The target is bacterial dihydrofolate reductase.

Target sequence: MIASVFAMSENRVIGKDNQLPWHLPADLKFFKNLTTGHPIIMGRKTFESIGKPLPHRTSIIITRQAGYSPPNCIVLHDVPGAIQEALTINPNVFIIGGAEVLQQALPFIDTMYLTLIHAHFEGDTFYPEIDPAQWQEVSRQNFEADEKNLYPYSFIKLQKSPGLH

Starting minibinder sequence: MTDEEFEEELKKVLKMVPNVDPKVKEEIKKAMRKYYEQVKAGKMSDSGLFLNFYLEMGPVFFPNE

This is the structural model for those sequences.
């Protein structure tokens, strides 16, 4: 399985100033449970936003910056190479952002884990356009806002349509 | 994020778990301040603070994984 993992708002924002414009603890728990024990692929700016390699995961960073070698990370120069390396580590691979890496990964992914935040946010980074005919929603879990999660949200799983064009 | 905004966020986090043991409450404060120091040093974003904090302290907030 080669999967993308990301959250977006109702107005399709996925980032602002290289970070999330919201705080949703339930999404962070979902992300932990999903990605623990697996390779995670990200762009340099996403890694620098996180600030360190996440424990119990293999961090793979995509950059063309010469000499970039943060400790305990694998650094590669493109998405196809990063996916190939990740697959040598585990059959289940996750692409976590940012927007450019998610866009470049689209031809390779078979699964999307999307968190939809049911609110509008200002942002500078938006969800890449996908062909909805190529993707099937296979599950959805809807949640109301609560004392820990200030916005209503849904966990959505999409799979690439099998052999249909 | 300012020091004042951080202290307000810390208060919100502590209100999520009002009945935890005082030792656990101190662990929450210590962990969140540790990541805030990395934000002030330019080594982490605000979103990175919350991600790393909830990955570390998640069992306190979500005891049923």
């Amino acid at each position: 399985m080669i999967a993308s993992v990301f959250a977006m708002s109702e107005n399709r924002v996925i980032g602002k100033d290289n970070q999330l414009p919201w705080h949703l603890p339930a999404d962070l728990k979902f992300f932990k449970n999903l990605t623990t024990g697996h390779p995670i692929i990200m762009g340099r700016k996403t890694f620098e936003s996180i600030g360190k390699p996440l424990p119990h995961r293999t961090s793979i960073i995509i950059t063309r910056q010469a000499g970039y070698s943060p400790p305990n990370c694998i650094v590669l120069h493109d998405v196809p190479g990063a996916i190939q390396e990740a697959l040598t580590i585990n059959p289940n691979v996750f692409i976590i952002g940012g927007a450019e890496v998610l866009q470049q990964a689209l031809p390779f992914i078979d699964t999307m884990y999307l968190t939809l935040i049911h609110a509008h946010f200002e942002g500078d980074t938006f969800y890449p356009e996908i062909d909805p005919a190529q993707w099937q929603e296979v599950s959805r879990q809807n949640f109301e806002a609560d004392e820990k999660n200030l916005y209503p949200y849904s966990f959505i799983k999409l799979q690439k349509s099998p052999g249909l064009h | 994020m300012t020091d004042e905004e951080f202290e307000e966020e810390l208060k919100k986090v502590l209100k999520m778990v009002p009945n935890v043991d005082p030792k656990v409450k101190e662990e929450i404060k210590k962990a969140m301040r540790k990541y805030y120091e990395q934000v002030k040093a330019g080594k982490m974003s605000d979103s990175g603070l919350f991600l790393n904090f909830y990955l570390e302290m998640g069992p306190v907030f979500f005891p049923n994984e």

All structures and outcomes here are predicted by a model, and though plausible, none has been verified by measurement.

## Leucine 51

In the starting design, our reference, the binder's Leu51 on helix 3 nestles against the target's Leu28, Phe31, Ile50 and Leu54. What does L51I do?

Predicted binding is about the same, so the reference stays. Ile51 touches only Leu28, and the contacts do not explain why losing the others costs nothing evident.

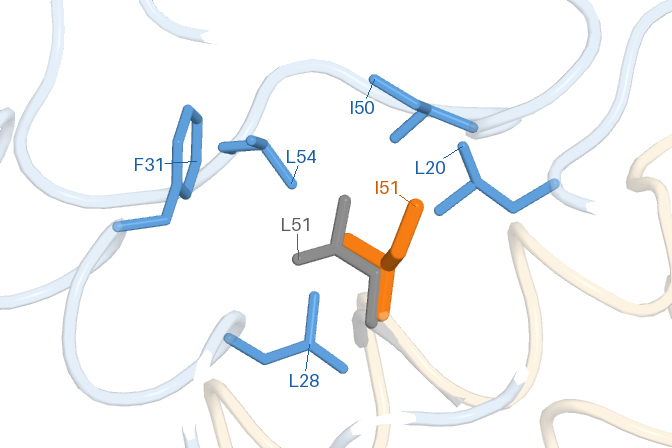
L51I beside target Leu20, Leu28, Phe31, Ile50 and Leu54, with the old side chain gray, the new one orange and target residues blue. Dashes in these pictures mark polar contacts in a single prediction; the description keeps to bonds found in a majority of the models.

## Serine 47

The binder's Ser47, early in helix 3, hydrogen-bonds to the target's Gln19 and the backbone of Leu20. How does S47N fare?

The candidate is less likely to bind, by the model. Asn47 touches both residues and keeps the Leu20 bond, but loses the backbone bond to Gln19. The larger amide probably fits less well against this target loop.

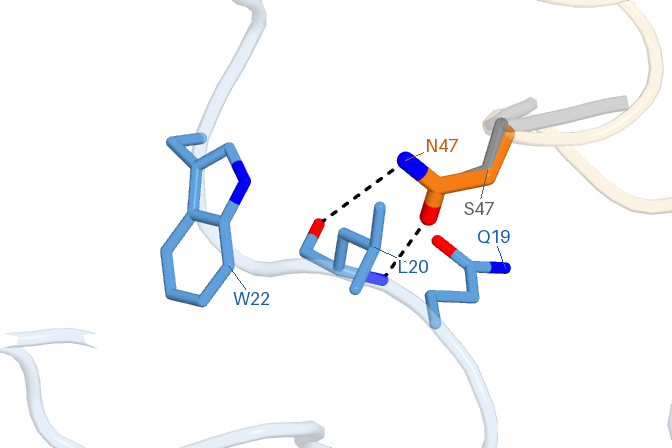
S47N with target Gln19, Leu20 and Trp22.

## Serine 45 and leucine 55

The binder's loop residue Ser45 touches the target's Gln19 and hydrogen-bonds to Ser49, while its Leu55 lies against target Lys32 and Leu54. What follows from S45A/L55R?

Predicted binding is far weaker, and the model cannot place the binder reliably. Alanine lacks the bonding hydroxyl, and arginine brings positive charge toward Lys32. Either could be responsible.

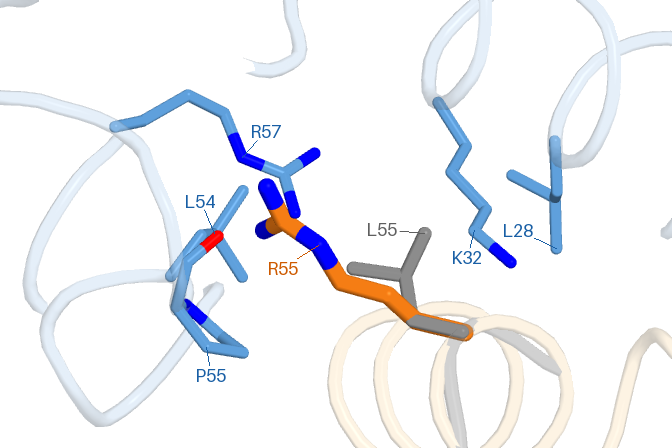
L55R overlaid on the reference pose, with target Leu28, Lys32, Leu54, Pro55 and Arg57.

## Phenylalanine 62 to tyrosine

In the loop after helix 3, the binder's Phe62 rests on the target's Pro25 and Lys29. Does F62Y make a difference?

Hardly any shows in predicted binding, and the reference stands. Tyr62 touches Lys29 but not Pro25, and its hydroxyl finds no steady partner in the target.

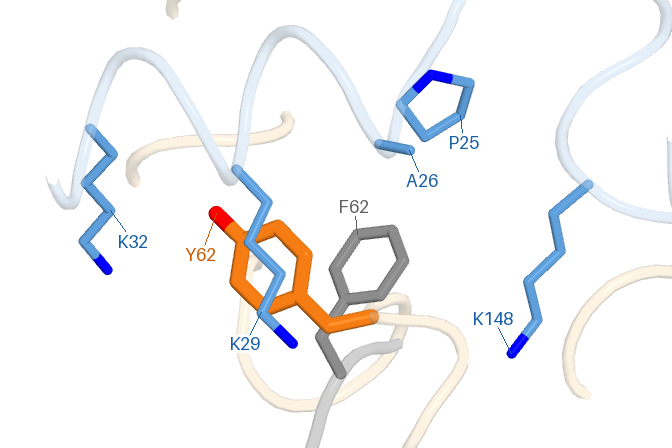
F62Y among target Pro25, Ala26, Lys29, Lys32 and Lys148.

## Phenylalanine 62 to leucine

What happens when F62L puts an aliphatic side chain in place of the ring on the target's Pro25 and Lys29?

The model expects weaker binding. Leu62 reaches both residues, but the binder's Tyr54 no longer lies against target His23. Leucine may cover this surface less well than a flat ring.

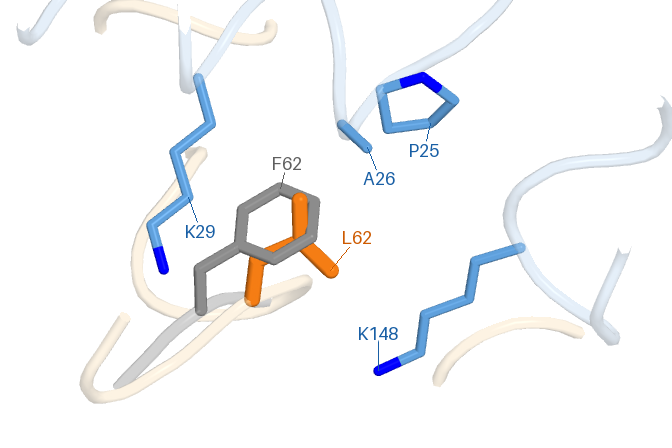
F62L with target Pro25, Ala26, Lys29 and Lys148.

## Phenylalanine 62 to valine

How does F62V, with its short, branched side chain, suit the same spot on the target's Pro25 and Lys29?

This candidate is much less likely to bind, by the model, and has no dependable pose. The trend from phenylalanine through leucine to valine suggests that the position needs reach and surface area.

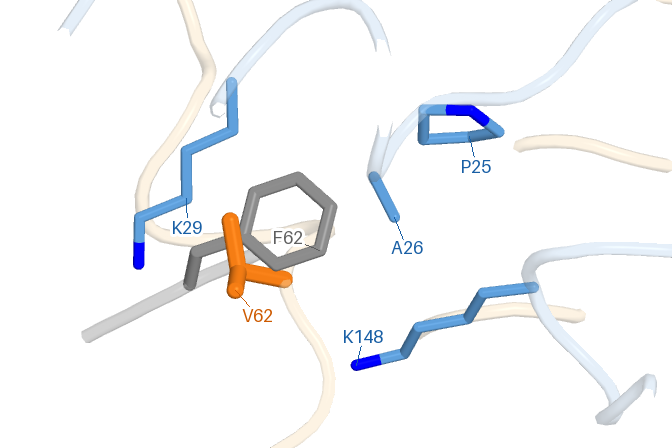
F62V near target Pro25, Ala26, Lys29 and Lys148.

## Asparagine 64

Asn64, in the binder's tail, has no lasting contact with the target. What is the effect of adding negative charge with N64D?

Predicted binding holds level, and the substitution is not kept. Asp64 also stays clear of the target, probably leaving its charge in solvent. The contact between binder Tyr54 and target His23 disappears without apparent cost.

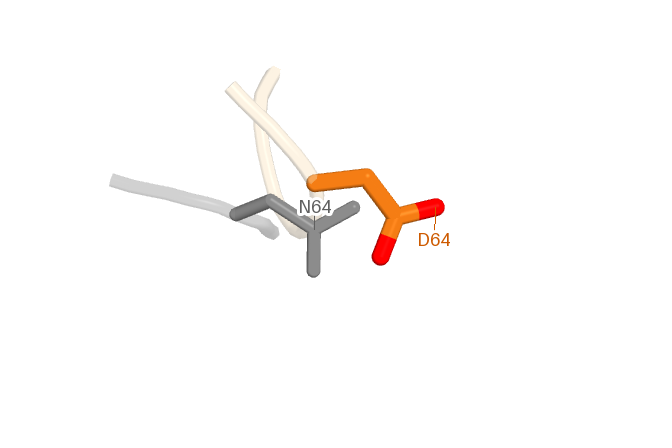
N64D, with no target residue near enough to draw.

## Back to serine 47

S47K places a long, charged side chain where the binder's serine bonds to target Gln19 and Leu20. What is the result?

Binding is predicted to be weaker, and the pose becomes uncertain. Together with the asparagine result, this suggests that a small side chain suits the close approach to this loop.

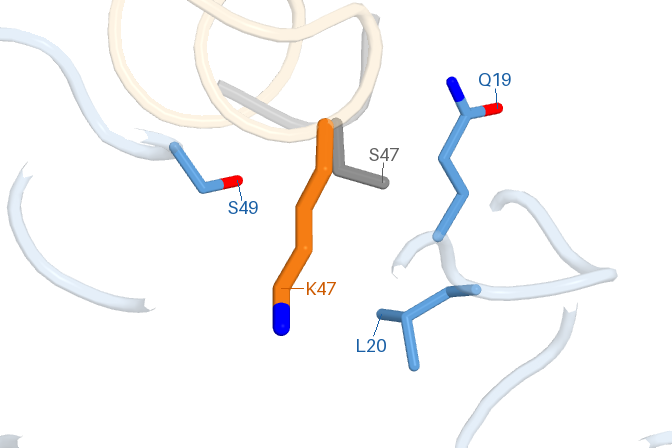
S47K beside target Gln19, Leu20 and Ser49.

## Asparagine 52 and leucine 55

On helix 3, the binder's Asn52 hydrogen-bonds to the backbone of target Ile50 and touches Lys52, while its Leu55 meets target Lys32 and Leu54. Where does N52F/L55I lead?

It leads to weaker predicted binding. Phe52 touches the target's Ile50, Lys52 and Leu54 but cannot make the hydrogen bond, and Ile55 keeps only Lys32. The added nonpolar contact may not repay these losses, though the two substitutions cannot be judged separately.

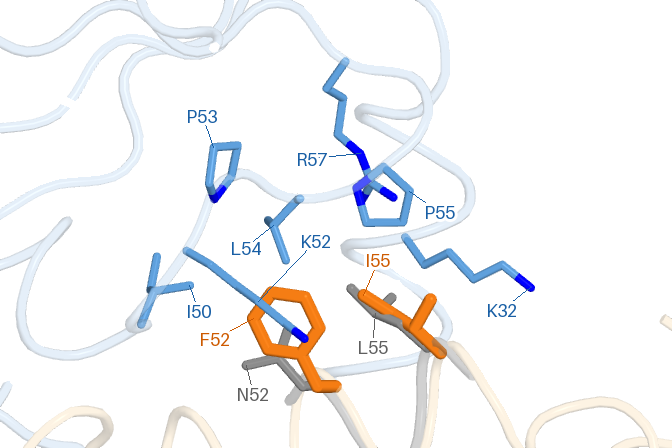
N52F/L55I with target Lys32, Ile50, Lys52, Pro53, Leu54, Pro55 and Arg57.

## Tyrosine 35

Tyr35, on the binder's helix 2, only grazes the target's Lys52. How does Y35Q turn out?

By the model, binding is far less likely, and no clear pose emerges. So faint a contact does not explain the drop. The ring may help hold the binder's own helices in position.

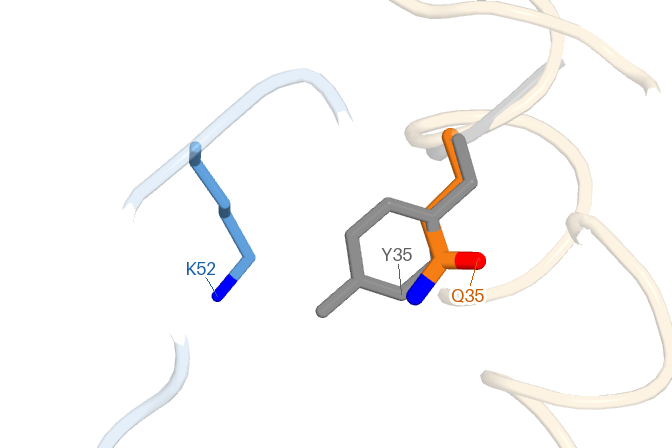
Y35Q overlaid on the reference pose, with target Lys52.

## Methionine 44 and asparagine 64

The binder's loop residue Met44 leans on the target's Gly51, while its Asn64 has no steady partner there. What comes of M44F/N64H?

Predicted binding is much weaker, and the binder's placement is unreliable. A rigid ring may fit poorly where flexible methionine lay. Position 64 has tolerated aspartate, which casts suspicion on Phe44, but histidine is not cleared.

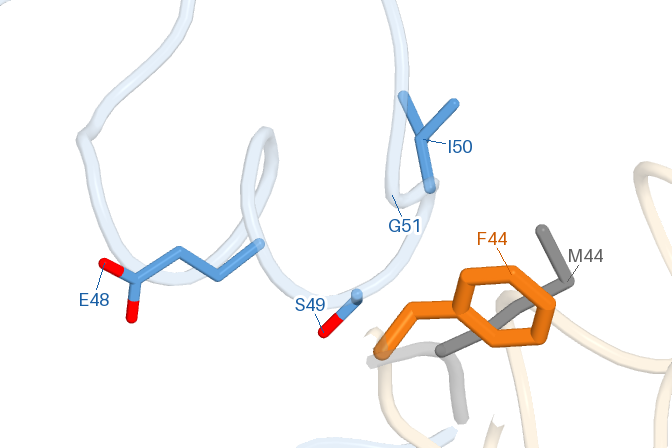
M44F with target Glu48, Ser49, Ile50 and Gly51.

## Glycine 58

Gly58, on the binder's helix 3, makes no consistent contact with the target. What does G58T bring?

The candidate is more likely to bind, by the model, and becomes the reference. Thr58 sits against the target's Lys29 and Lys32 and hydrogen-bonds to the latter. The binder's Leu55 gains a backbone bond to Lys32, and its Phe62 now reaches target Ala26. Threonine probably fills a gap that glycine left open.

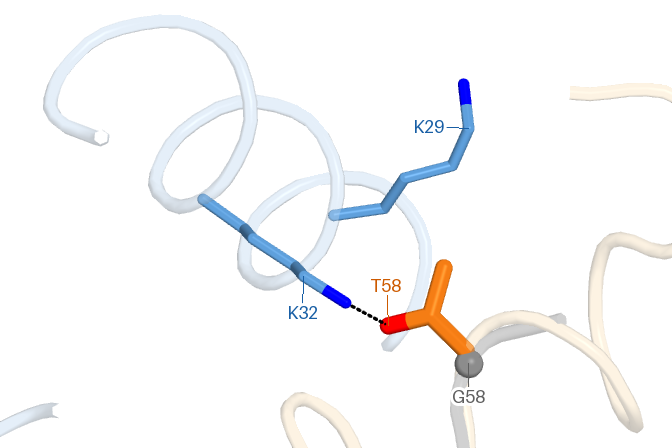
G58T with target Lys29 and Lys32.

## Serine 45

With Thr58 in place, how does S45G affect the binder serine that touches target Gln19 and bonds to Ser49 through both side chain and backbone?

Weaker binding is predicted. Gly45 retains only the backbone-to-backbone bond. The binder's Ser47 gains a bond to Gln19, but its Tyr35 loses target Lys52 and its Leu55 loses the bond to Lys32. The hydroxyl appears to anchor this loop, which glycine may also loosen.

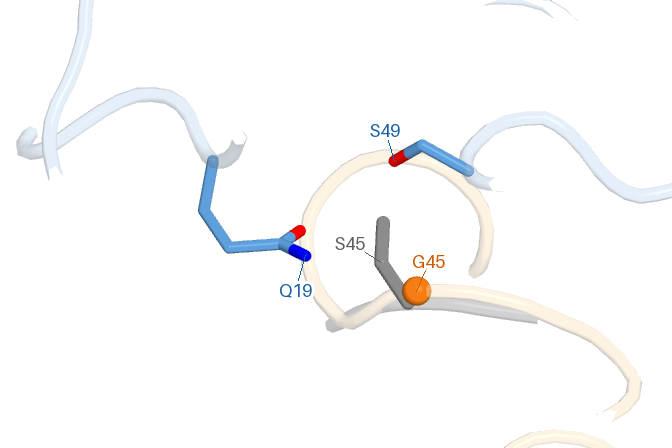
S45G beside target Gln19 and Ser49.

## Position 62 in the current reference

The binder's Phe62 now covers the target's Pro25, Ala26 and Lys29. What does F62Y do in this setting?

Predicted binding is stronger, making this candidate the reference. Tyr62 keeps those contacts, adds target Lys148, and hydrogen-bonds to Asn149 and the backbone of Ala26. Meanwhile, binder Leu51 leaves target Phe31, and Thr58 loses its bond to Lys32. Since F62Y was neutral earlier, Thr58 probably seats the ring where its hydroxyl can find partners.

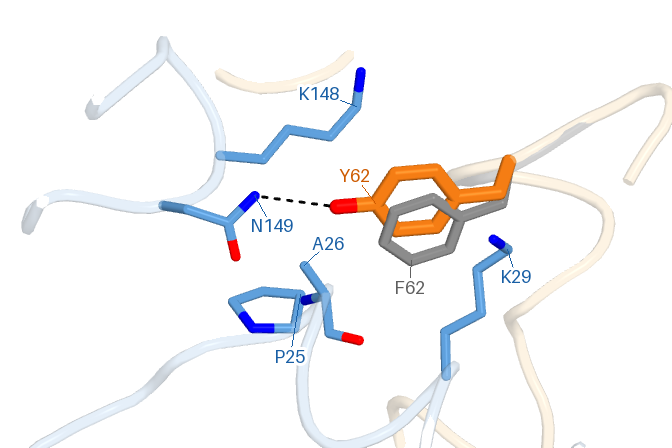
F62Y among target Pro25, Ala26, Lys29, Lys148 and Asn149.

## Lysine 23 and leucine 51

The binder's Lys23, on helix 2, has no stable target contact, while its Leu51 touches target Leu28, Ile50 and Leu54. How does K23E/L51I compare?

The model rates it more likely to bind, and both substitutions join the reference. Ile51 lies against the target's Leu20 and Leu28, while Glu23 remains off the interface. The shifted packing may help, as may extra negative charge for a lysine-rich site. L51I alone was neutral in the starting design, but the background has changed, so neither substitution can take the credit.

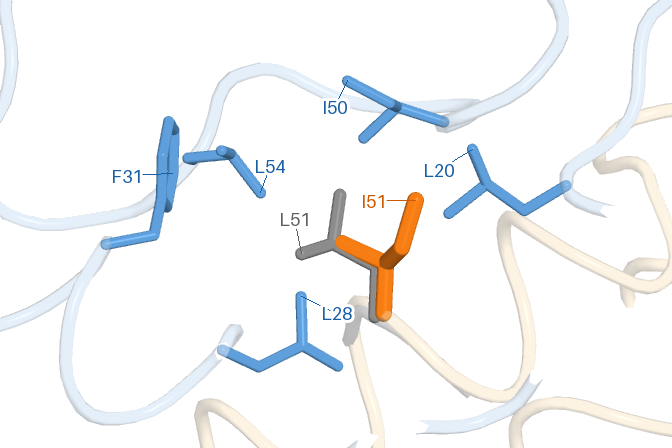
L51I with target Leu20, Leu28, Phe31, Ile50 and Leu54.

## Tyrosine 54

The binder's Tyr54, on helix 3, rests against the target's Pro25 and Leu28. What happens when Y54F removes its hydroxyl?

Little changes in predicted binding, so tyrosine stays. Phe54 keeps both contacts, and the binder's Met16 newly touches Pro25. The ring seems to matter more than the hydroxyl.

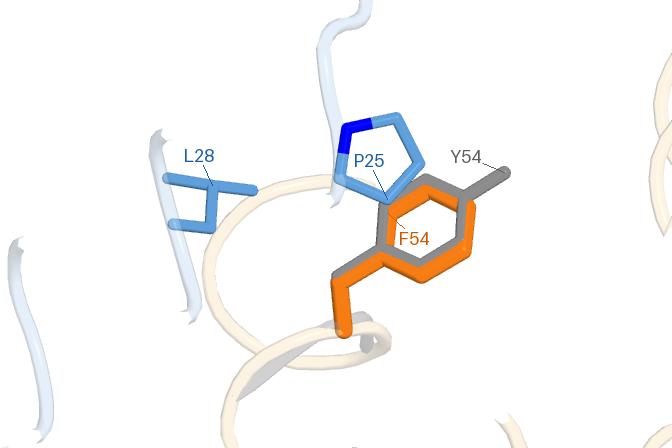
Y54F with target Pro25 and Leu28.

## What the target asks of a binder

The best design carries K23E/L51I/G58T/F62Y. By the model, it is far more likely to bind than the starting design, and its interface is predicted with confidence.

Final sequence: MTDEEFEEELKKVLKMVPNVDPEVKEEIKKAMRKYYEQVKAGKMSDSGLFINFYLEMTPVFYPNE

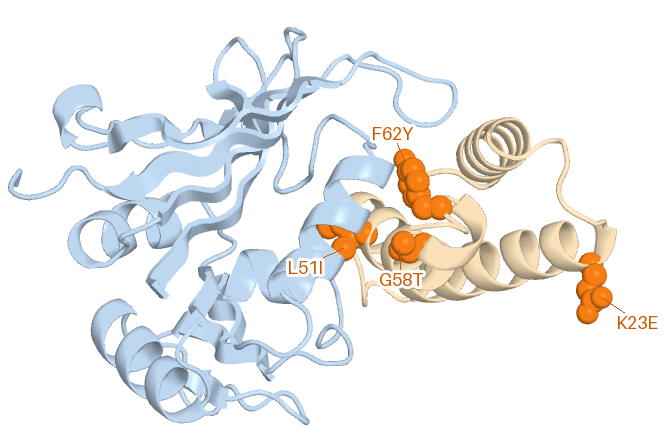
The final complex, with the target pale blue, the binder pale orange and side chains that differ from the start as orange spheres.

The predictions favor small, hydrogen-bonding serines at binder positions 45 and 47, against the target's Gln19, Leu20 and Ser49. Along helix 3, they favor a nonpolar face around target Leu28: isoleucine or leucine at 51, either tested aromatic ring at 54, and leucine at 55. The binder's Asn52 adds a hydrogen bond to the backbone of target Ile50.

Farther along, the model prefers threonine to glycine at binder position 58, against target Lys29. Position 62 calls for an aromatic ring over the target's Pro25 and Ala26, ideally tyrosine once Thr58 is present, so that it can bond to Asn149. The binder's Glu65, never varied, forms a salt bridge with Lys29.

The predictions argue against asparagine or lysine at binder position 47, glycine at 45, smaller aliphatic residues at 62, and glutamine in place of Tyr35. Met44, Asn52 and Leu55 are also safest kept, though each was changed only as part of a pair.